Student: The target is a leucine-rich repeat domain protein from Spirurina, and the binder is a 72-residue minibinder. These are the two starting sequences.
Target: MQHLTMLTELDLSYNAIENLDSWHTKLGNVKQLHLAGNKISSLNGLHKLYSLEFLDVRDNNVSSPEDIKSVGSLPCLDHLILRGNPIRHVIEYRTKVLEHFGERAVEVCLSSSMKDFCLN
Starting binder: LDLNLAISVSKDFKEAVLEFADGTELTMRRIAILNPDDPERRIYRYRAELPDGQDMYVGLRLPPGAQELRAQ

Folding the sequences together gives this model.
Amino acid sequence: MQHLTMLTELDLSYNAIENLDSWHTKLGNVKQLHLAGNKISSLNGLHKLYSLEFLDVRDNNVSSPEDIKSVGSLPCLDHLILRGNPIRHVIEYRTKVLEHFGERAVEVCLSSSMKDFCLN
Amino acid sequence: LDLNLAISVSKDFKEAVLEFADGTELTMRRIAILNPDDPERRIYRYRAELPDGQDMYVGLRLPPGAQELRAQ
């Protein structure tokens, strides 16, 4: 058995995953992460995935912009899918999420409906 | 389900092992190789049955050149 430190795409969709707190130590080269259809409520455990470019968390339990805060510091993240999360019920949630990205907000596609919304 | 994610694969890529937050391990069997002839698009898919009877699936992509010894 060998540890996969060179993994670039990881698909864990539809696996009832809840907690991401220890992921960063082993996934440093992951560029695409698919977590659709799990039970994730906070993305802040992903804060050191510096190579991450694409993050799919559709159909999870993310309910607050604060639970996405750490993702805004990721230097390479270009695409975030939030469709099907309770956060859609937060007033101005798209604006609140994009605020975490600062100047990089113009580089991020935030998909929250059937259409992607970029450069918002 | 809490992952303390460490992922290992066997030398022949037929098995994968995931570690959970409590230190227990899940051994998974490869069920598919997607795009087997394209190292840039190749994905190894694994499956295991959880103790509660539900299935778990994992898809893994490696950079070109990694572990080519067993890819033929």
How does the starting design sit?

Tutor: Everything we discuss here, structures and outcomes alike, is computed; nothing has been measured. In the model, two stretches of the binder do most of the work. The first runs from Leu1 to Val9, a loop leading into strand 1. Its Leu3 and Leu5 rest against the target's Trp23, and Ile7 sits on the target's Leu4 and Leu10. The second is strand 5 and the loop after it, residues 56 to 63. There Val58 meets the target's Leu12, Leu60 and Leu62 cover its Leu4 and Leu7, and Arg61 forms a salt bridge with its Glu9. Backbone hydrogen bonds run along both stretches.

Student: Start with Arg61, then. If we make Phe13 to Pro and Arg61 to Tyr together, do we lose affinity?

Tutor: Yes, affinity is predicted to fall, so the baseline stays. Arg61 pairs with the target's Glu9 and also hydrogen-bonds to Thr8. Phe13, in a loop, only grazes the target's Gln2. With both substitutions, neither position has a reliable modelled placement. Tyr has no positive charge to offer Glu9, which may be part of the reason, but Pro13 came along too, so the blame can't be assigned.

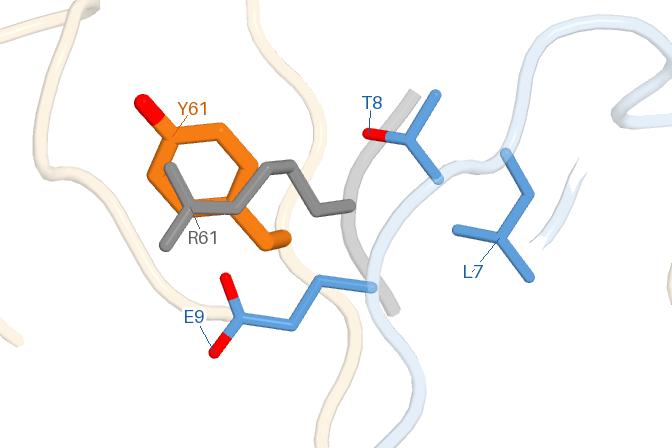
Close-up of the binder's Arg61 to Tyr, old side chain gray and new one orange, with the target's Leu7, Thr8 and Glu9 in blue. Dashes in these pictures mark polar contacts in a single prediction; the description keeps to bonds found in a majority of the models.

Student: Following Ile7 to Thr and Glu15 to Arg, how does the binder compare with the baseline?

Tutor: It is expected to bind worse, and neither substitution is kept. Ile7, in strand 1, touches the target's Leu4 and Leu10 and shares a backbone hydrogen bond with Leu4. Thr7 keeps that bond and the Leu4 contact but loses Leu10. Residue 15, in strand 2, has only a marginal contact with the target's Met1 either way. A likely reason is that Thr is smaller and more polar than Ile, a poorer match for leucines.

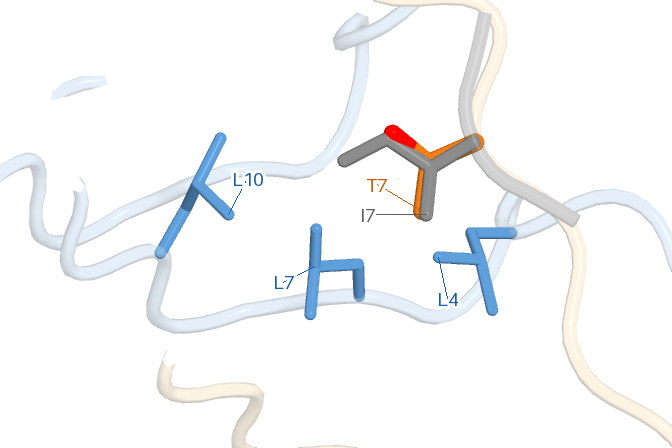
Close-up of the binder's Ile7 to Thr, with the target's Leu4, Leu7 and Leu10 drawn.

Student: How would binding shift if the binder took on Ser8 to Leu and Val9 to Ser, both in strand 1?

Tutor: It would probably not shift; the prediction is a near tie, and the baseline stays. Ser8 touches the target's Met1 and hydrogen-bonds to His3. Leu8 gives up that bond but spreads over Met1, Gln2 and His3. Ser9 keeps what Val9 had, a backbone bond with Gln2 and contact with Leu4. Perhaps the wider contact of Leu8 offsets the lost hydrogen bond.

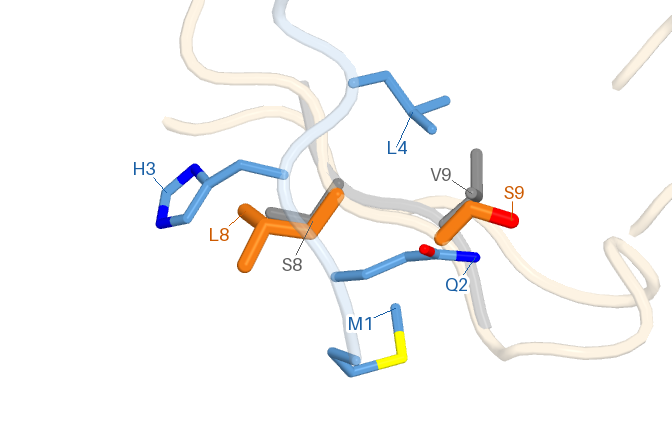
Close-up of the binder's Ser8 to Leu and Val9 to Ser, with the target's Met1, Gln2, His3 and Leu4 drawn.

Student: Now two aromatics: Leu1 to Tyr and Val58 to Tyr. Do we lose affinity?

Tutor: Yes, the prediction is weaker binding, and the baseline stands. Leu1 rests on the target's Ala16 and Ile17 and has a backbone bond with Glu18; Tyr1 holds no steady contact at all. In strand 5, Val58 covers the target's Leu12, while Tyr58 turns up against Leu10. The whole binder shifts, and Ala6 loses Lys26. Tyr is much bulkier than Val, so crowding is a plausible cause, though the two changes can't be separated.

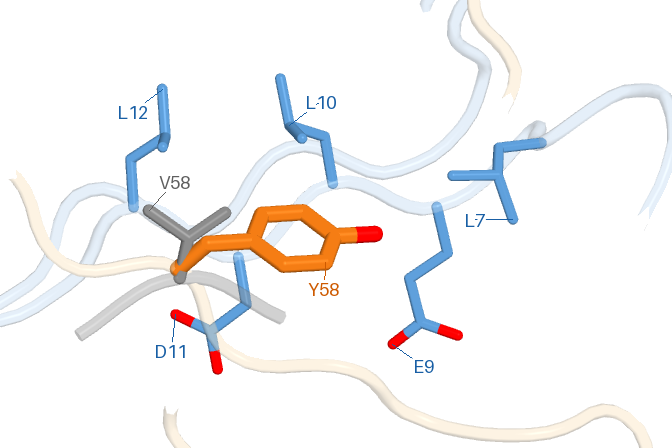
Close-up of the binder's Val58 to Tyr, with the target's Leu7, Glu9, Leu10, Asp11 and Leu12 drawn.

Student: Back to position 7, with a large side chain this time. Following Asp2 to Leu and Ile7 to Trp, how does the binder compare with the baseline?

Tutor: It is predicted to bind worse, so both are dropped. Leu2 stays against the target's Asn19, just as Asp2 did. Trp7 still touches Leu4, but it trades Leu10 for Leu12, and its backbone now bonds to His3 instead of Leu4. Trp may simply be too big for a place that Ile fills, though Leu2 could also contribute.

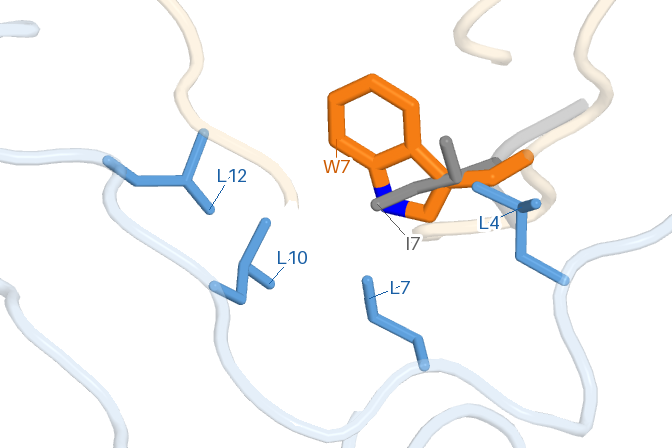
Close-up of the binder's Ile7 to Trp, with the target's Leu4, Leu7, Leu10 and Leu12 drawn.

Student: How would binding shift with Leu5 to Lys and Glu15 to Val?

Tutor: It would likely weaken, and the baseline is unchanged. Leu5, in strand 1, lies against the target's Trp23 and Leu27, a greasy patch with Lys26 nearby. Neither Lys5 nor Val15 gets a trustworthy modelled position. Since residue 15 hardly meets the target to begin with, Lys5 is the likelier culprit: it puts a charge where the neighbors are mostly nonpolar. That remains an inference.

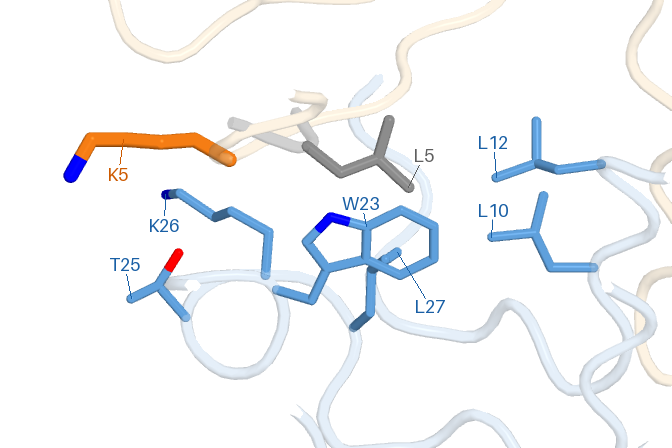
Close-up of the binder's Leu5 to Lys, with the target's Leu10, Leu12, Trp23, Thr25, Lys26 and Leu27 drawn.

Student: Next is a triple: Ser8 to Ala, Ala48 to Gly and Asp55 to Leu. Do we lose affinity?

Tutor: No, affinity is predicted to hold at about the same level, and the baseline stays. Ala8 loses both the Met1 contact and the hydrogen bond to His3, leaving only a faint touch on the target's Gln2. Residue 48, in strand 4, has no steady contact before or after, and residue 55 just grazes Asn15 in both versions. With Leu8 also a near tie, position 8 looks tolerant.

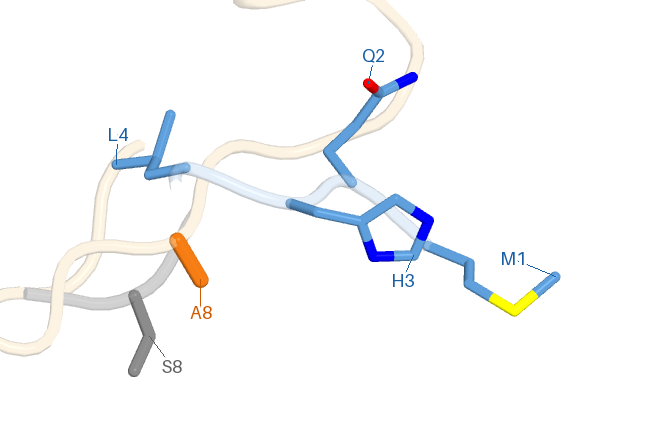
Close-up of the binder's Ser8 to Ala, with the target's Met1, Gln2, His3 and Leu4 drawn.

Student: Following Gly59 to Phe and Pro63 to Asn, how does the binder compare?

Tutor: It is expected to bind worse than the baseline, which is retained. Gly59, in strand 5, shares a backbone hydrogen bond with the target's Asp11. Pro63, in the loop that follows the strand, sits on Met6 and Thr8. Neither replacement is placed with confidence. Phe adds a large side chain where there was none, which could disturb the strand, but Asn63 changed as well, so the cause stays open.

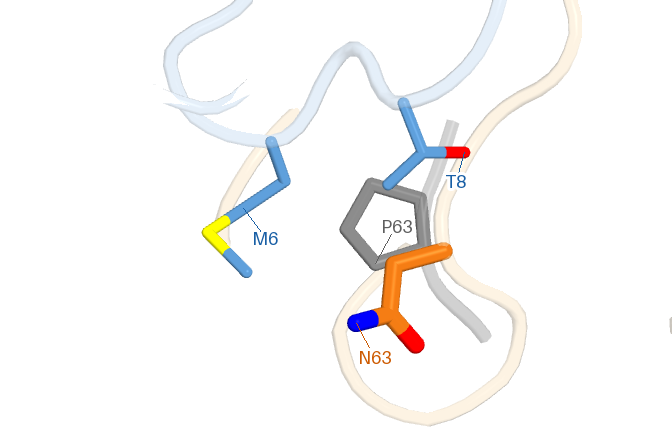
Close-up of the binder's Pro63 to Asn, with the target's Met6 and Thr8 drawn.

Student: How would binding shift with Ile43 to Pro and Arg61 to Asn?

Tutor: It would probably weaken, and the baseline holds. Ile43, in strand 4, just brushes the target's Glu9, whereas Arg61 is bound to it by a salt bridge. Again the model gives no dependable position for either new residue. Asn is neutral, so like Tyr it can't replace that charge pairing. Pro43 may also matter, since proline often disrupts strands.

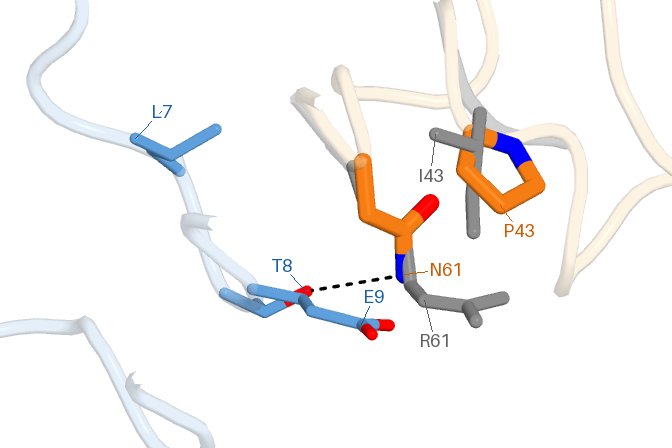
Close-up of the binder's Arg61 to Asn and Ile43 to Pro, with the target's Leu7, Thr8 and Glu9 drawn.

Student: What about Asp2 to Asn with Arg70 to Leu? Do we lose affinity?

Tutor: No, the prediction is a gain, and both substitutions enter the baseline. Asn2 keeps the contact with the target's Asn19. Arg70, in the helix near the binder's end, has no steady contact, while Leu70 rests on Gln2 and its backbone bonds to that residue. Ala66 also reaches Met6, although Ala6 loses Lys26. The new contacts at Leu70 are the likeliest source of the gain, but the pair was only tested together.

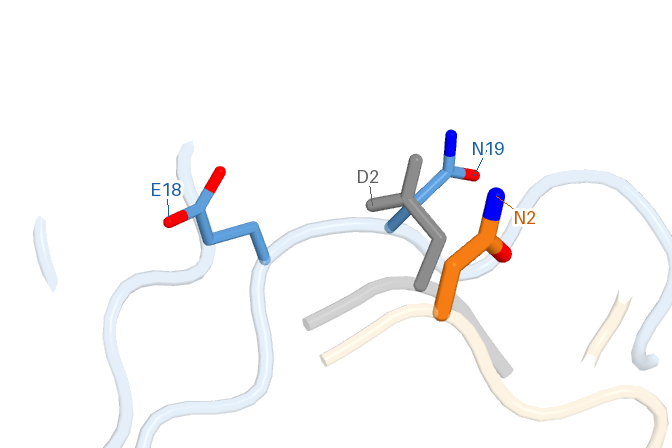
Close-up of the binder's Asp2 to Asn, with the target's Glu18 and Asn19 drawn.

Student: From that new baseline, how does the binder compare following Met56 to Gln and Leu62 to Tyr, both in strand 5?

Tutor: It is predicted to bind worse, so neither is carried forward. Gln56 still touches the target's Asn15, as Met56 did. Leu62 covers Leu4, Met6 and Leu7, but Tyr62 keeps only Leu7. Leu70 also loses its contact with Gln2. The shrunken nonpolar contact at position 62 probably hurts, with Gln56 as a possible accomplice.

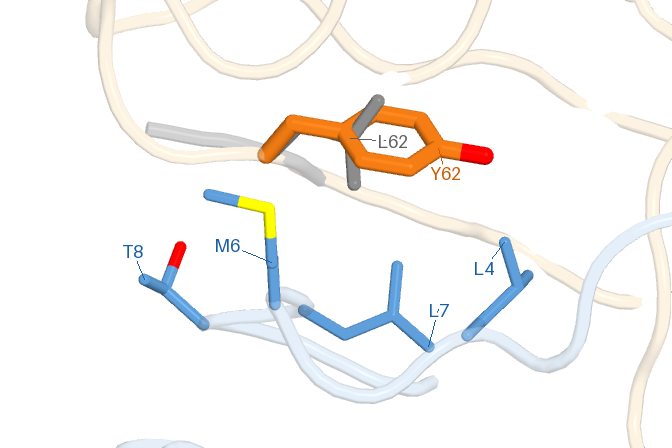
Close-up of the binder's Leu62 to Tyr, with the target's Leu4, Met6, Leu7 and Thr8 drawn.

Student: How would binding shift with Ile43 to Arg and Pro63 to Ala?

Tutor: It would probably strengthen, and both join the baseline. Arg43 forms a salt bridge with the target's Glu9, which Ile43 only brushed. Ala63 stays on Met6 and adds a backbone hydrogen bond with it, while giving up Thr8. Ser8 loses its bond to His3. Opposite charges at Glu9 are a sensible partial explanation, but this round can't divide the credit.

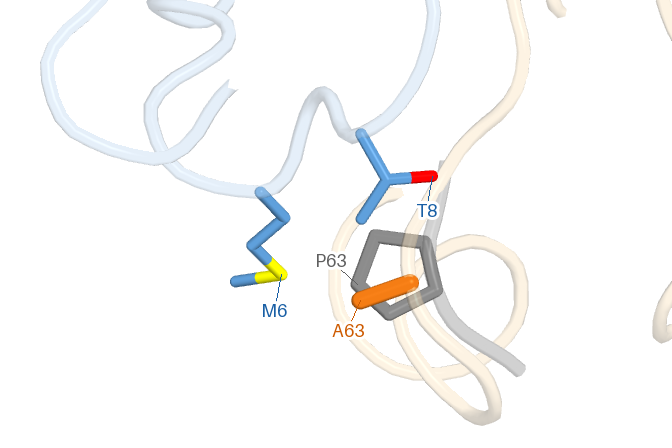
Close-up of the binder's Pro63 to Ala, with the target's Met6 and Thr8 drawn.

Student: Then let's put Ile back: Arg43 to Ile, along with Leu69 to Arg. Do we lose affinity?

Tutor: No, affinity is predicted to stay about level, and the baseline keeps Arg43 and Leu69. Ile43 gives up the salt bridge with the target's Glu9, and Arg69, in the C-terminal helix, has a weaker hold on Met6 than Leu69 did. Both contacts shrink, yet the predicted binding barely moves, and the contacts don't explain why. It is a warning against crediting Arg43 too heavily.

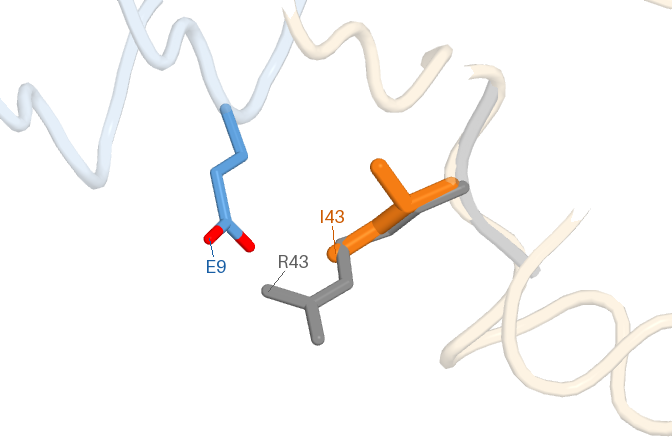
Close-up of the binder's Arg43 to Ile, with the target's Glu9 drawn.

Student: Position 7 again: following Ile7 to Phe and Leu60 to Ile, how does the binder compare?

Tutor: It is predicted to bind better, and both become part of the baseline. Phe7 covers the target's Leu4 and Leu7 instead of Leu4 and Leu10, and its backbone pairs with His3. Ile60, in strand 5, stays on Leu7. Ser8, Val9 and Leu70 all gain contact with His3, whereas Leu3 loses Trp23. Phe offers a broad nonpolar surface without the full bulk of Trp, which may suit these leucines, though Ile60 shares the round.

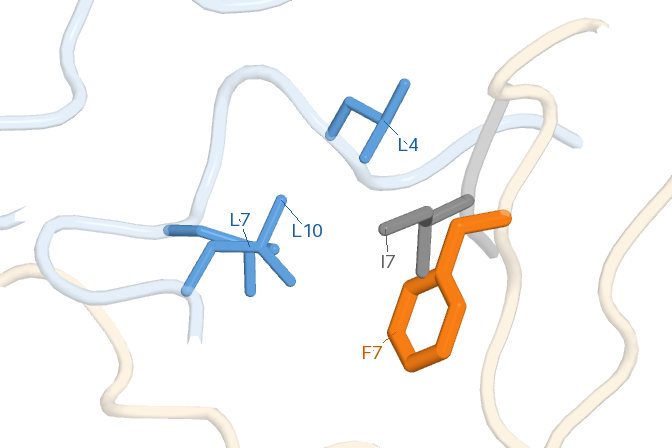
Close-up of the binder's Ile7 to Phe, with the target's Leu4, Leu7 and Leu10 drawn.

Student: How would binding shift with Leu5 to Ile and Arg43 to Phe?

Tutor: It would probably not shift, so the baseline stays. Ile5 keeps every neighbor Leu5 had: the target's Leu4, Trp23, Lys26 and Leu27. Phe43 still rests on Glu9 but has no charge for a salt bridge. Leu and Ile are alike in size and greasiness, which fits the even result at position 5. Once more, losing Arg43 shows no clear predicted cost.

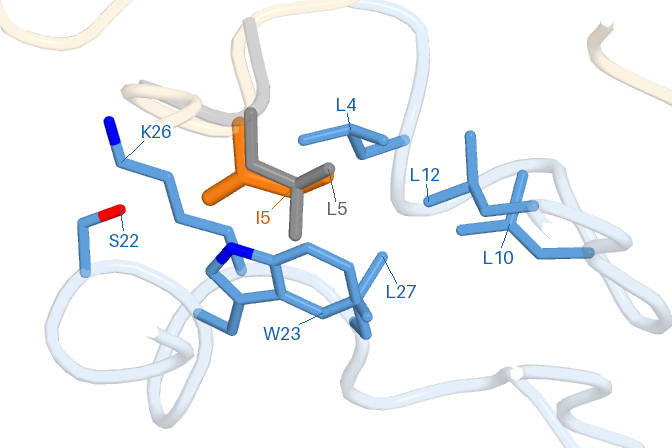
Close-up of the binder's Leu5 to Ile, with the target's Leu4, Leu10, Leu12, Ser22, Trp23, Lys26 and Leu27 drawn.

Student: Another triple: Leu1 to Val, Asn4 to Ser and Met56 to Phe. Do we lose affinity?

Tutor: No, we are predicted to gain it, and all three are carried forward. Val1 keeps its backbone bonds with the target's Ala16 and Glu18, and touches Ala16 in place of Asn15 and Ile17. Ser4 keeps the backbone bond to Lys26, and Phe56 stays on Asn15. The contacts hardly change, so they don't explain the gain or say which substitution brings it.

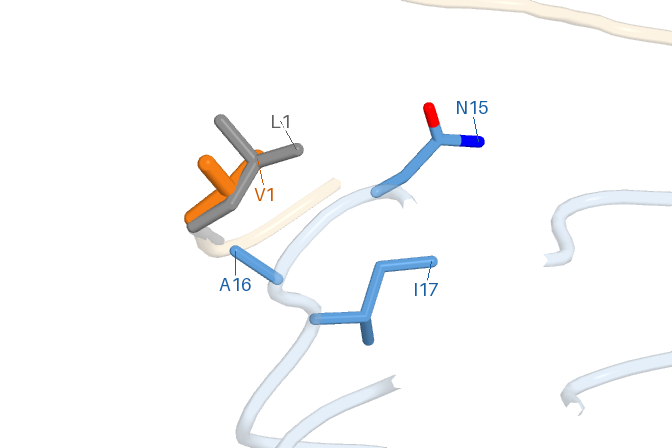
Close-up of the binder's Leu1 to Val, with the target's Asn15, Ala16 and Ile17 drawn.

Student: Following Val58 to Trp and Arg61 to Lys, how does the binder compare with that baseline?

Tutor: It is predicted to bind far worse, and the baseline stands. Trp58 touches the target's Leu10 as well as Leu12, so contact there actually grows. Lys61 keeps its backbone bonds with Thr8 and Glu9 and still lies on Glu9, but the salt bridge and the other hydrogen bond to Thr8 are gone. Trp's bulk and the lost Arg interactions are both plausible causes, and they arrived together.

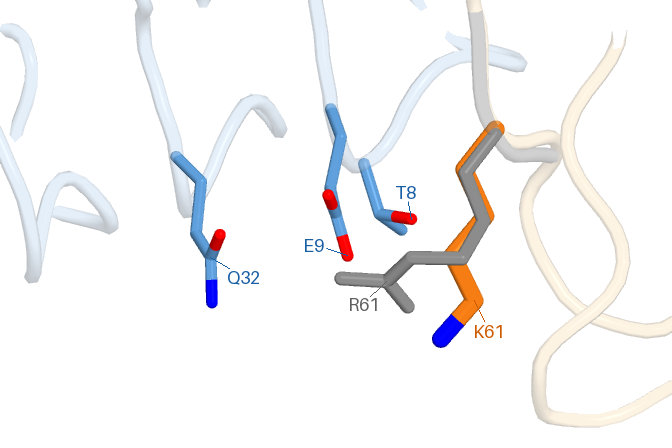
Close-up of the binder's Arg61 to Lys, with the target's Thr8, Glu9 and Gln32 drawn.

Student: So which design comes out on top?

Tutor: The one holding Val1, Asn2, Ser4, Phe7, Arg43, Phe56, Ile60, Ala63 and Leu70. It is predicted to bind far better than the starting design.
Best design: VNLSLAFSVSKDFKEAVLEFADGTELTMRRIAILNPDDPERRRYRYRAELPDGQDFYVGIRLAPGAQELLAQ

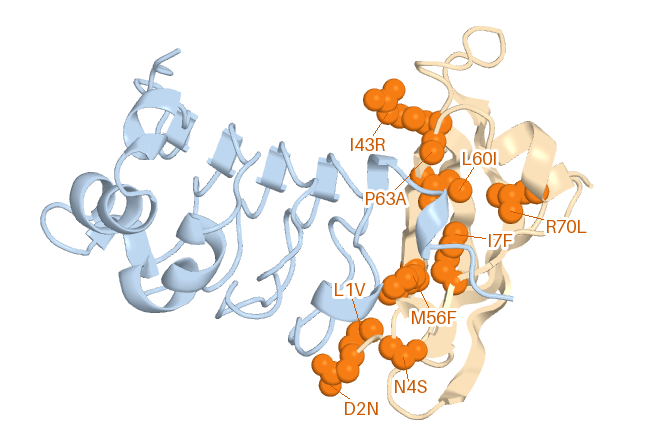
The whole final complex, target pale blue and binder pale orange, with side chains that differ from the start as orange spheres.

Student: What does this target want from a binder, then?

Tutor: The predictions favor nonpolar side chains of the right size over its leucines. At position 7, Phe does well and Ile serves, while the rounds with Thr and Trp fare worse. Position 5 accepts Leu or Ile facing Trp23 and Leu27, but the round with Lys loses. Leu62 is better left alone than made Tyr, and Val58 looks safer than Tyr or Trp.

Position 61 favors Arg, facing Glu9 and Thr8: Tyr, Asn and even Lys all appear in losing rounds, though always with a partner. Arg43 also reaches Glu9, but it looks optional, since the rounds with Ile and Phe there roughly tie. Position 8 is forgiving too.

At the edges, Val1 and Leu70 belong to winning combinations, as does Ala63, whereas Tyr1 and Asn63 belong to losing ones. Keep Gly59, where the round with Phe fails. Above all, the predictions favor avoiding a charge at position 5 and oversized side chains at positions 58 and 59, and treating lessons from paired substitutions as leads to test one at a time.